# Mutating a minibinder against RsfS

The target is ribosomal silencing factor RsfS from Verrucomicrobiota, possibly a single domain of it. The binder is a helical minibinder of 72 residues.

Target sequence: MEPEELAKSCAQFASDKKAEGIVVLDMREISTFTDFFVICSGTSEPHLKAIAGEIESRLRVDHGVRPAAVDGFPASQWIVLDYMQVIVHVFHQERRDFYSLEDLWSDAPRLPLAL

Starting binder: MSARERLRALIRRTEGAIERHRGDERARKRAEHVLKVLNALLAEIEENPGVDEDGVAEAGASYVRVNLRPLQ

The predicted pose of the binder on its target:
């Protein structure tokens, strides 16, 4: 699965579970460790789990794709799905600005999304 | 190691990355941003006795793993 297609699929699956503030950062020109960040928010710990679960399940069932690692904890209000070329970040809405990934990587272009 | 000790170790590692990348403004600023977040996480543990300290420390570890990976 091509990295851009993977990132857009993750964004769509997050949208299907009503994740908010979905952005895709194009890391290709500024990083060698990944191609895309997918960043989104949920409103509660169960919502974070539902978003991450939808992404994992849909990628596995539809494309045979599994994460290389899963980091973070629902209790930490941040879940990371590491697909190597794409890294998905599911934040509780109250913690997204605290971690400030968008500021940290502010020089990454954003991909346009049709969700 | 305790949650506080784990966070302090991450802070020291990040401080080392800042020093190693002193001549690379972009890398240094990213490592400084990571340090700011780690210090805020440690302060959260110190200021809130009932907080899930292990969860906070694991968030710090994940943050370093994701954002400092290229700045060894």
């Amino acid at each position: 699965m091509e990295p851009e297609e993977l990132a857009k699929s993750c964004a769509q699956f997050a949208s299907d579970k009503k994740a908010e503030g979905i952005v895709v950062l194009d890391m290709r020109e500024i990083s060698t460790f990944t191609d895309f960040f997918v960043i989104c928010s949920g409103t509660s710990e169960p919502h974070l789990k539902a978003i991450a679960g939808e992404i994992e399940s849909r990628l596995r069932v539809d494309h045979g794709v599994r994460p290389a690692a899963v980091d973070g904890f629902p209790a930490s209000q941040w879940i990371v799905l590491d697909y190597m070329q794409v890294i998905v970040h599911v934040f509780h809405q109250e913690r997204r600005d605290f971690y400030s990934l968008e500021d940290l990587w502010s020089d990454a272009p954003r991909l346009p999304l049709a969700l | 190691m305790s949650a506080r000790e784990r966070l302090r170790a991450l802070i020291r590692r990040t401080e080392g990355a800042i020093e190693r990348h002193r001549g690379d403004e972009r890398a240094r600023k990213r490592a400084e941003h990571v340090l700011k977040v780690l210090n805020a996480l440690l302060a959260e543990i110190e200021e809130n006795p009932g907080v899930d300290e292990d969860g906070v420390a694991e968030a710090g570890a994940s943050y370093v793993r994701v954002n400092l990976r290229p700045l060894q």

The site combines aromatic and aliphatic side chains with a few charges. Binder helix 2 lies against target Phe98, Tyr99, Leu104 and Trp105, and forms salt bridges with target Arg95 and Asp107. Binder helix 3 shares part of this surface, also covers target Phe33, Phe37, Phe73 and Trp78, and pairs with target Asp71.

All structures are models, and every binding outcome comes from a prediction of the interface, with nothing measured. Each round mutates the current lead, meaning the best binder so far, which is initially the starting design.

## Polar side chains along helices 2 and 3

Round 1 changes glutamate 58 to lysine, and the mutation is predicted to be neutral. Binder Glu58, on helix 3, rests against target Phe73, whereas the lysine finds no lasting partner. Neither that contact nor the negative charge seems essential. The starting design remains the current lead.

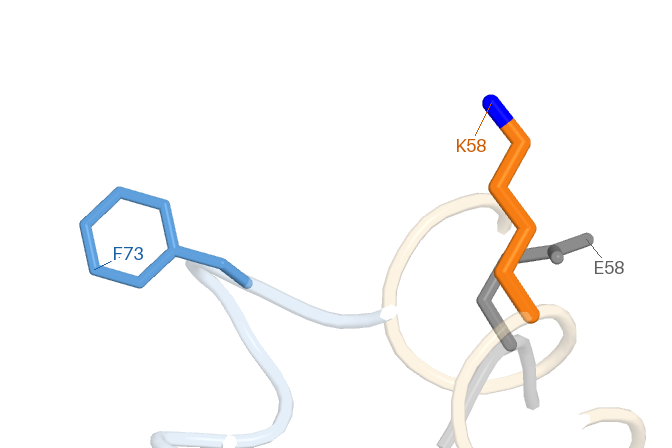
Glutamate 58 to lysine beside target Phe73, with the old side chain in gray, the new one in orange and the target in blue. Throughout, dashed lines are the polar contacts of just the one model drawn; a bond that most other predictions lack is treated as absent in the text.

In round 2, asparagine 67 to aspartate ranks far lower. Binder Asn67, on helix 3, touches target Leu104 and hydrogen-bonds to target Trp105, but the mutant cannot be placed reliably on the target. Aspartate has nearly the same shape, so the likely cost is chemical: it loses the amide's hydrogen-bond donor and brings a charge into largely nonpolar surroundings.

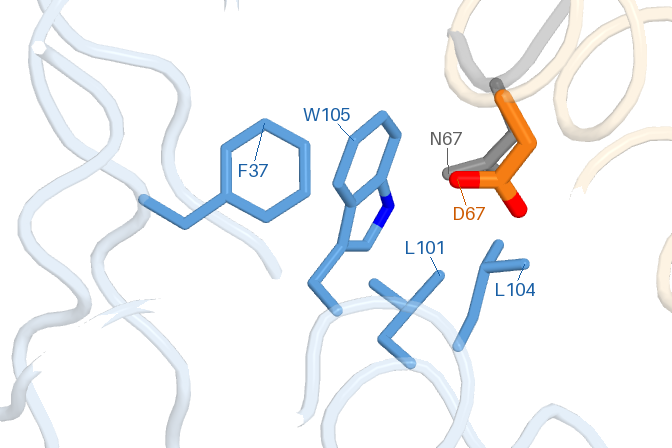
Asparagine 67 to aspartate, overlaid on the earlier pose, with target Phe37, Leu101, Leu104 and Trp105.

Round 3 combines arginine 26 to methionine, arginine 30 to proline, glutamate 44 to glutamine and arginine 69 to tyrosine. The design is predicted to bind much worse, and its docking is uncertain. Helix 2 loses the charges that pair binder Arg26 and Arg30 with target Asp107, and binder Glu44 with target Arg95. Proline may also distort the helix, but these effects cannot be separated.

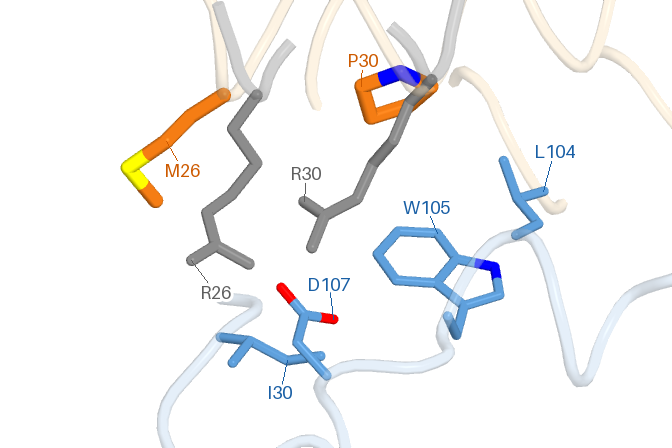
Arginine 30 to proline and arginine 26 to methionine, overlaid on the earlier pose, with target Leu104, Trp105 and Asp107.

Round 4 makes arginine 30 to glutamine, leucine 41 to lysine, arginine 65 to lysine and arginine 69 to leucine. Together they are predicted to be highly damaging, and no dependable complex emerges. Glutamine cannot keep the salt bridge to target Asp107, and lysine puts a charge where binder Leu41 meets target Phe98. Either could contribute, as could the helix 3 changes opposite target Asp71 and Phe33.

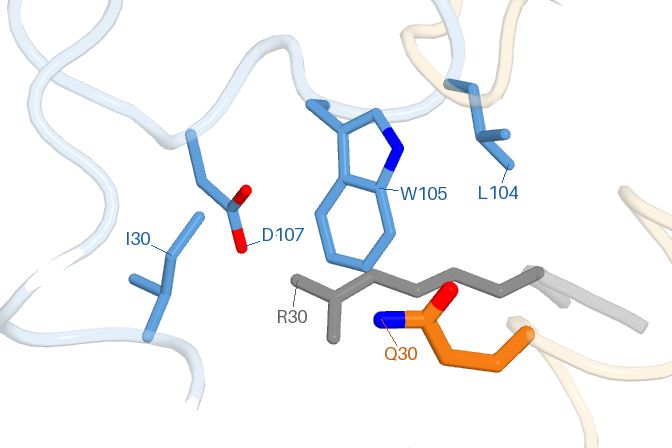
Arginine 30 to glutamine, overlaid on the earlier pose, with target Ile30, Leu104, Trp105 and Asp107.

## Helix 3 and the surface around target Trp78

Round 5, serine 62 to valine, ranks higher. Binder Ser62 touches only target Trp78, while valine keeps that contact and also reaches target Asp71. A slightly larger, nonpolar side chain probably fills the space beside the indole ring more fully. This design becomes the current lead.

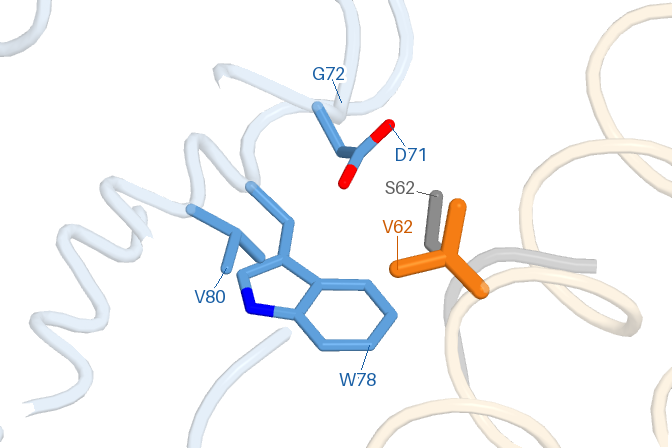
Serine 62 to valine, with target Asp71, Gly72, Trp78 and Val80.

Round 6 brings alanine 40 to glycine, glycine 55 to glutamate and tyrosine 63 to phenylalanine. The set is predicted to be beneficial, and all three are carried forward. Where binder Gly55 has no stable contact, Glu55 lies along target Phe73, Pro74 and Ala75 and hydrogen-bonds to the Ala75 backbone. Binder Phe63 stays against target Trp78, Tyr99 and Leu101 but gives up the hydrogen bond to the Tyr99 backbone, which now bonds to binder His33.

Binder Gly40 only grazes target Phe98. Meanwhile, binder Ala59 settles onto target Phe73 and Trp78, and binder Val62 loses touch with that tryptophan. The added loop contact is a plausible source of the gain, though no mutation is tested alone.

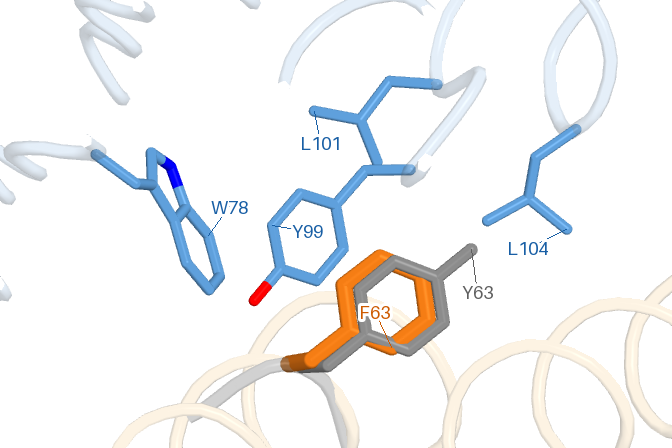
Tyrosine 63 to phenylalanine, with target Trp78, Tyr99, Leu101 and Leu104.

With arginine 26 to glutamine, valine 37 to methionine and alanine 59 to glutamate, round 7 ranks far below the current lead. Binder Gln26 reduces the salt bridge with target Asp107 to a hydrogen bond, and binder Met37 keeps valine's partners. Binder Glu59 adds hydrogen bonds to target Ser76 and Tyr99 and a salt bridge to target Arg95, so the contacts alone do not explain the drop. Burying a carboxylate among aromatic rings may cost more than the new bonds repay.

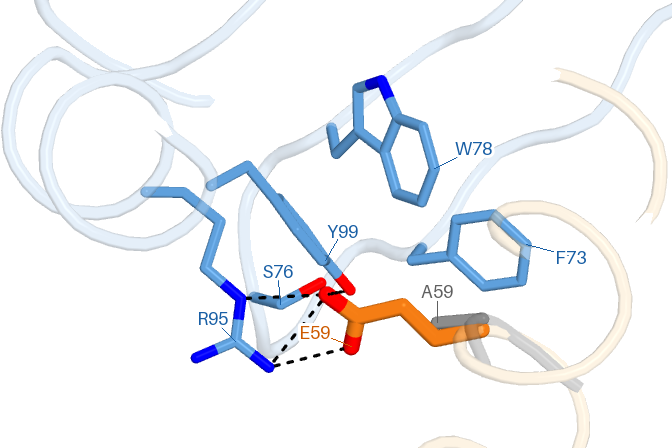
Alanine 59 to glutamate, with target Phe73, Ser76, Trp78, Arg95 and Tyr99.

Round 8 tries glutamate 44 to tryptophan, glutamate 55 to phenylalanine, glutamate 58 to serine and alanine 59 to histidine. The combination is predicted to be strongly deleterious. Binder Trp44 touches target Arg95 without pairing with its charge, and binder Phe55 touches target Ala75 without the backbone hydrogen bond. Binder Ser58 falls out of contact, while binder His59 leaves target Phe73 and Trp78 for Tyr99. The added rings apparently fail to replace the lost polar bonds and the packing around target Phe73.

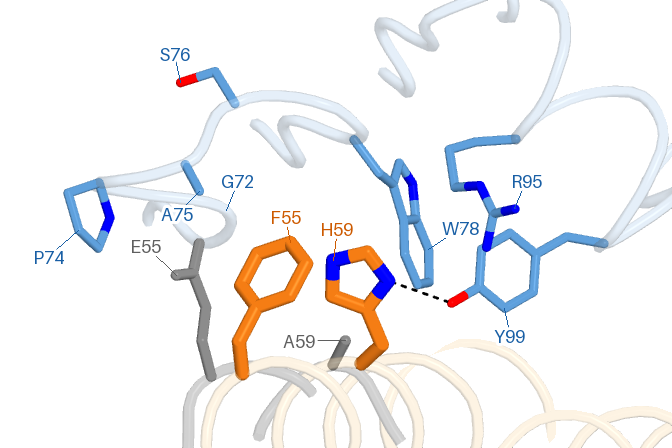
Alanine 59 to histidine and glutamate 55 to phenylalanine, with target Pro74, Ala75, Trp78 and Tyr99.

Round 9 shortens three side chains: leucine 41 to valine, valine 62 to alanine and arginine 65 to alanine. It ranks much lower. Binder Val41 still reaches target Phe98, and binder Ala62 touches target Phe73 and Trp78 but no longer Asp71. The clearest loss is binder Arg65, whose salt bridges to target Asp71 and Asp82 vanish, making it the main suspect among the three.

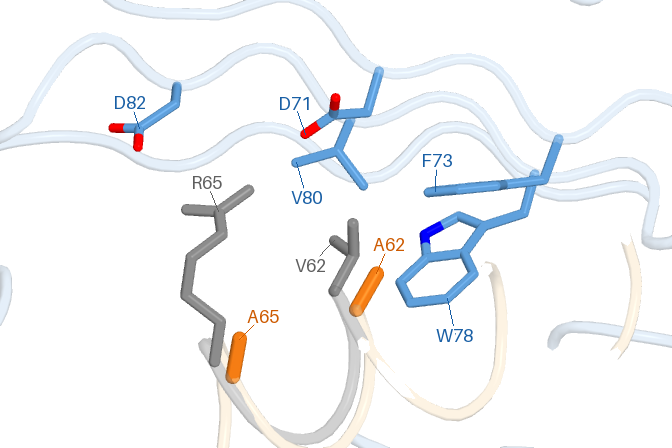
Valine 62 to alanine and arginine 65 to alanine, with target Asp71, Phe73, Trp78 and Asp82.

## Outside the contact surface

Round 10 introduces arginine 4 to alanine, alanine 17 to leucine, glycine 23 to aspartate and asparagine 39 to lysine. The group is predicted to be advantageous and joins the current lead. Binder positions 4 and 17 sit on helix 1, position 23 in a loop and position 39 on helix 2. None holds a contact with the target before or after, so contacts offer no explanation. An effect on the binder's own fold is possible.

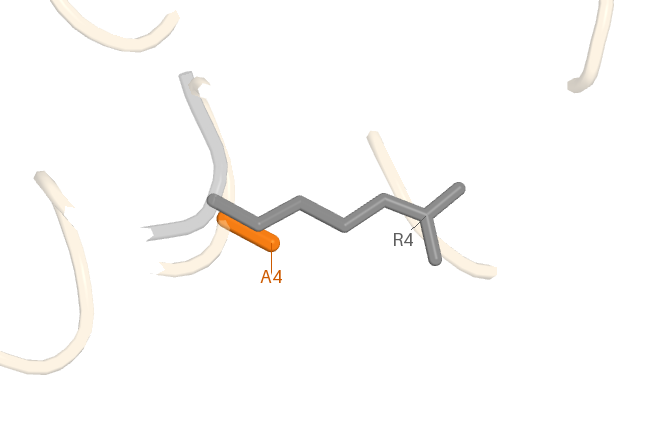
Arginine 4 to alanine, with no target residue near enough to draw.

## Target Phe98 to Asp107 and the flanking contacts

In round 11, arginine 30 to methionine is predicted to bind worse. Methionine preserves the packing against target Leu104 and Trp105 but loses the salt bridge to target Asp107. This single change suggests that arginine does two jobs here, with its aliphatic stem covering nonpolar surface and its charged tip pairing with the aspartate.

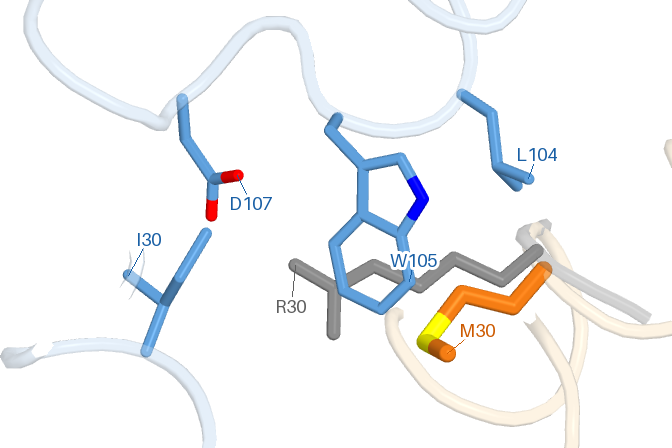
Arginine 30 to methionine, with target Ile30, Leu104, Trp105 and Asp107.

Round 12 combines valine 37 to leucine, glutamate 58 to leucine, alanine 59 to serine and asparagine 67 to histidine, and ranks far lower. Both leucines retain the earlier partners, while binder Ser59 loses target Phe73. Binder His67 keeps the hydrogen bond to target Trp105 and adds target Phe37 and Leu101 as neighbors. These contacts do not readily account for so large a fall. The ring may crowd a space suited to asparagine, or position 59 may again disfavor a polar group.

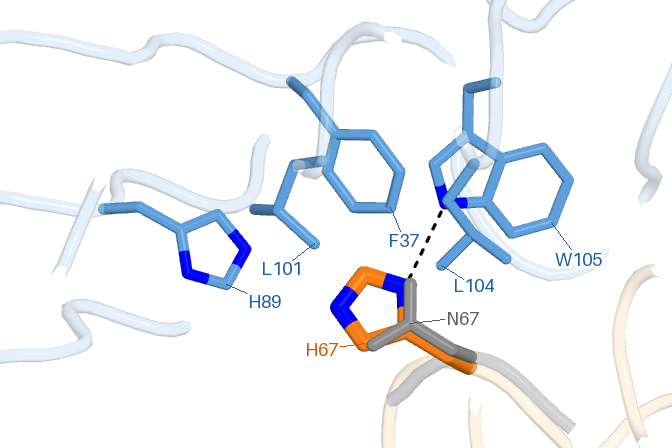
Asparagine 67 to histidine, with target Phe37, His89, Leu101, Leu104 and Trp105.

Glycine 40 to arginine, in round 13, is predicted to be tolerated, ranking about level with the current lead. Binder Gly40 scarcely reaches target Phe98, whereas arginine lies against it and hydrogen-bonds to its backbone. The cost of ordering a long, flexible side chain may offset those contacts. The current lead keeps glycine.

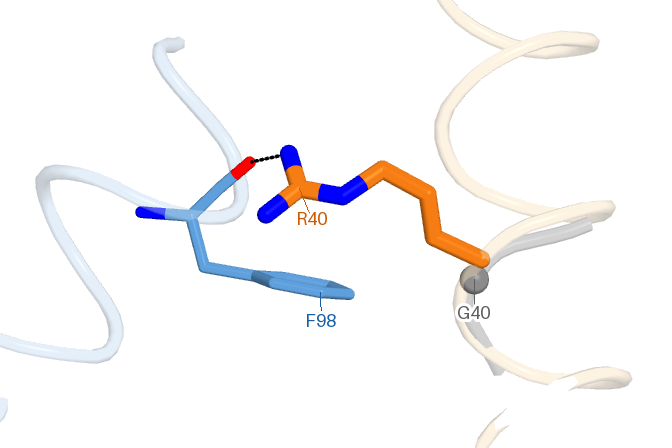
Glycine 40 to arginine, beside target Phe98.

Round 14 makes arginine 26 to histidine, arginine 30 to leucine, valine 37 to tyrosine and glutamate 55 to leucine. Predicted binding is much worse, and the model gives no trustworthy placement. Both arginines that pair with target Asp107 are gone, as is the carboxylate that bonds to the backbone of target Ala75. Tyrosine may also be too large for the space beside target Phe98 and Tyr99.

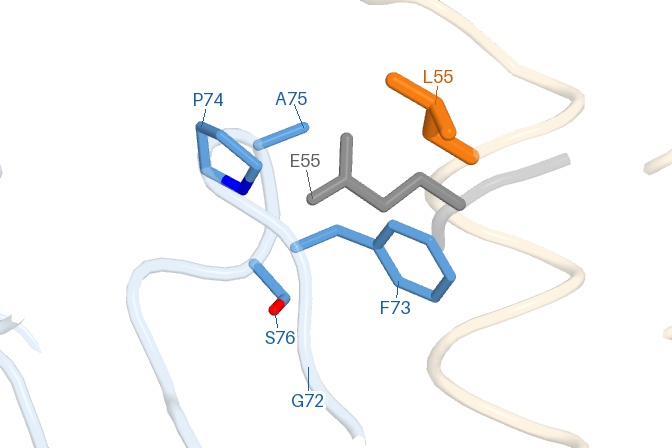
Glutamate 55 to leucine, with target Phe73, Pro74, Ala75 and Ser76.

Round 15 changes histidine 33 to tyrosine, leucine 41 to isoleucine and phenylalanine 63 to isoleucine. The trio is predicted to be severely damaging, leaving the bound arrangement unresolved. In the current lead, binder His33 bonds to the backbone of target Tyr99 and touches target Ser100 and Leu104, a geometry that the longer tyrosine may not reproduce. The β-branched isoleucines could also fit less well against target Phe98 and Trp78.

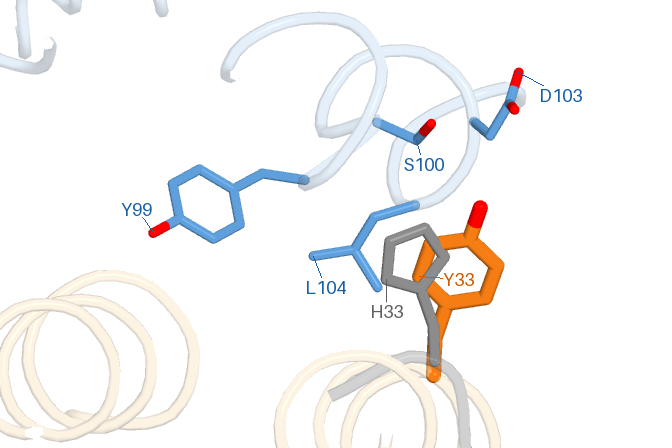
Histidine 33 to tyrosine, with target Tyr99, Ser100, Asp103 and Leu104.

Round 16 tests arginine 30 to aspartate, glutamate 58 to proline, alanine 59 to glutamate and arginine 69 to proline. It ranks far lower, with no reliable structure of the complex. Binder Asp30 would face a like charge on target Asp107, and binder Glu59 again brings a charge to the aromatic patch. The prolines, which lack a backbone NH, may also disrupt helix 3.

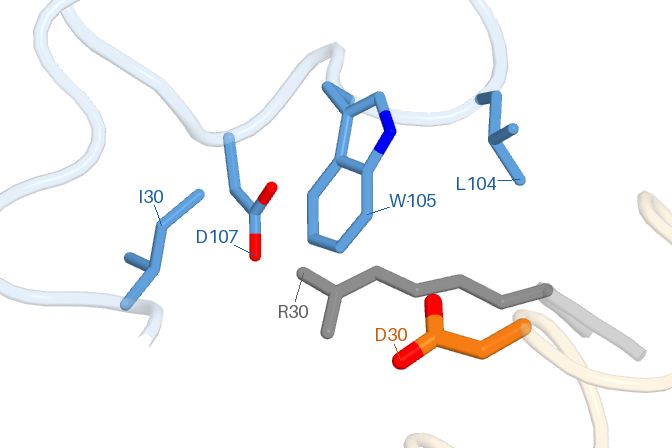
Arginine 30 to aspartate, overlaid on the earlier pose, with target Ile30, Leu104, Trp105 and Asp107.

In round 17, a design with arginine 30 to leucine, valine 37 to arginine and glutamate 58 to valine is predicted to bind far worse. Its position on the target is uncertain, so only the old contacts offer clues. Binder Leu30 cannot form the salt bridge to target Asp107, and binder Arg37 puts a long, charged chain where valine meets target Phe98 and Tyr99. Binder Val58 may add a cost through its low helix propensity.

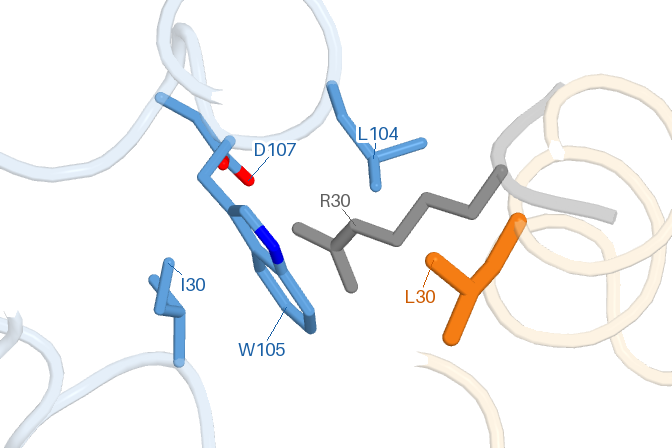
Arginine 30 to leucine, with target Ile30, Leu104, Trp105 and Asp107.

## The whole interface

The best design is the current lead from round 10, which carries the mutations of rounds 5, 6 and 10. It ranks far higher than the start, and its interface is predicted with confidence.

Final binder: MSAAERLRALIRRTEGLIERHRDDERARKRAEHVLKVLKGLLAEIEENPGVDEDEVAEAGAVFVRVNLRPLQ

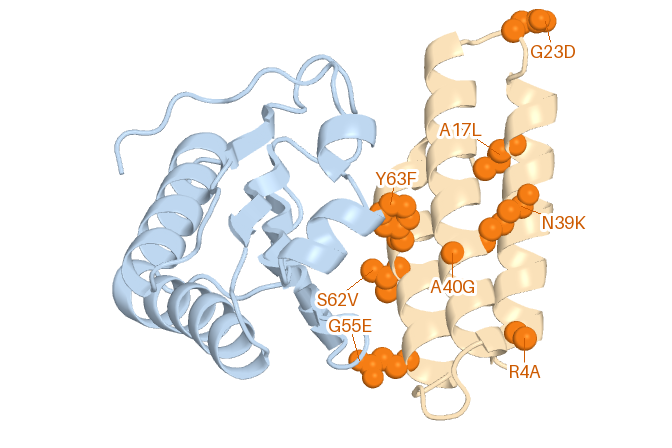
The final complex, with the target in pale blue, the binder in pale orange and side chains that differ from the start as orange spheres.

The predictions favor a nonpolar center spread over two helices. On helix 2, binder Val37 and Leu41 supply aliphatic packing over the patch formed by target Phe98 and Tyr99. On helix 3, a small Ala59, a compact Val62 and an aromatic Phe63 surround target Trp78. Of these, only valine at position 62 is supported by a single mutation.

Around that center, the models favor matched polar groups. The most direct evidence is for a positive binder Arg30 facing target Asp107 and a neutral binder Asn67 beside target Trp105. Combined mutations also suggest keeping the salt bridges from binder Arg26, Glu44 and Arg65 to target Asp107, Arg95 and Asp71, respectively, and the hydrogen bonds from binder His33 and Glu55 to the target backbone. Binder positions 40 and 58 each tolerate a very different side chain.

The predictions disfavor losing the positive charge at binder position 30 or placing aspartate at 67. Less directly, they argue against prolines within the contact helices, charges at 37 or 41, and larger or polar residues at 59. They do not reward extra contacts as such, and appear to favor side chains whose size and charge match the surface they face.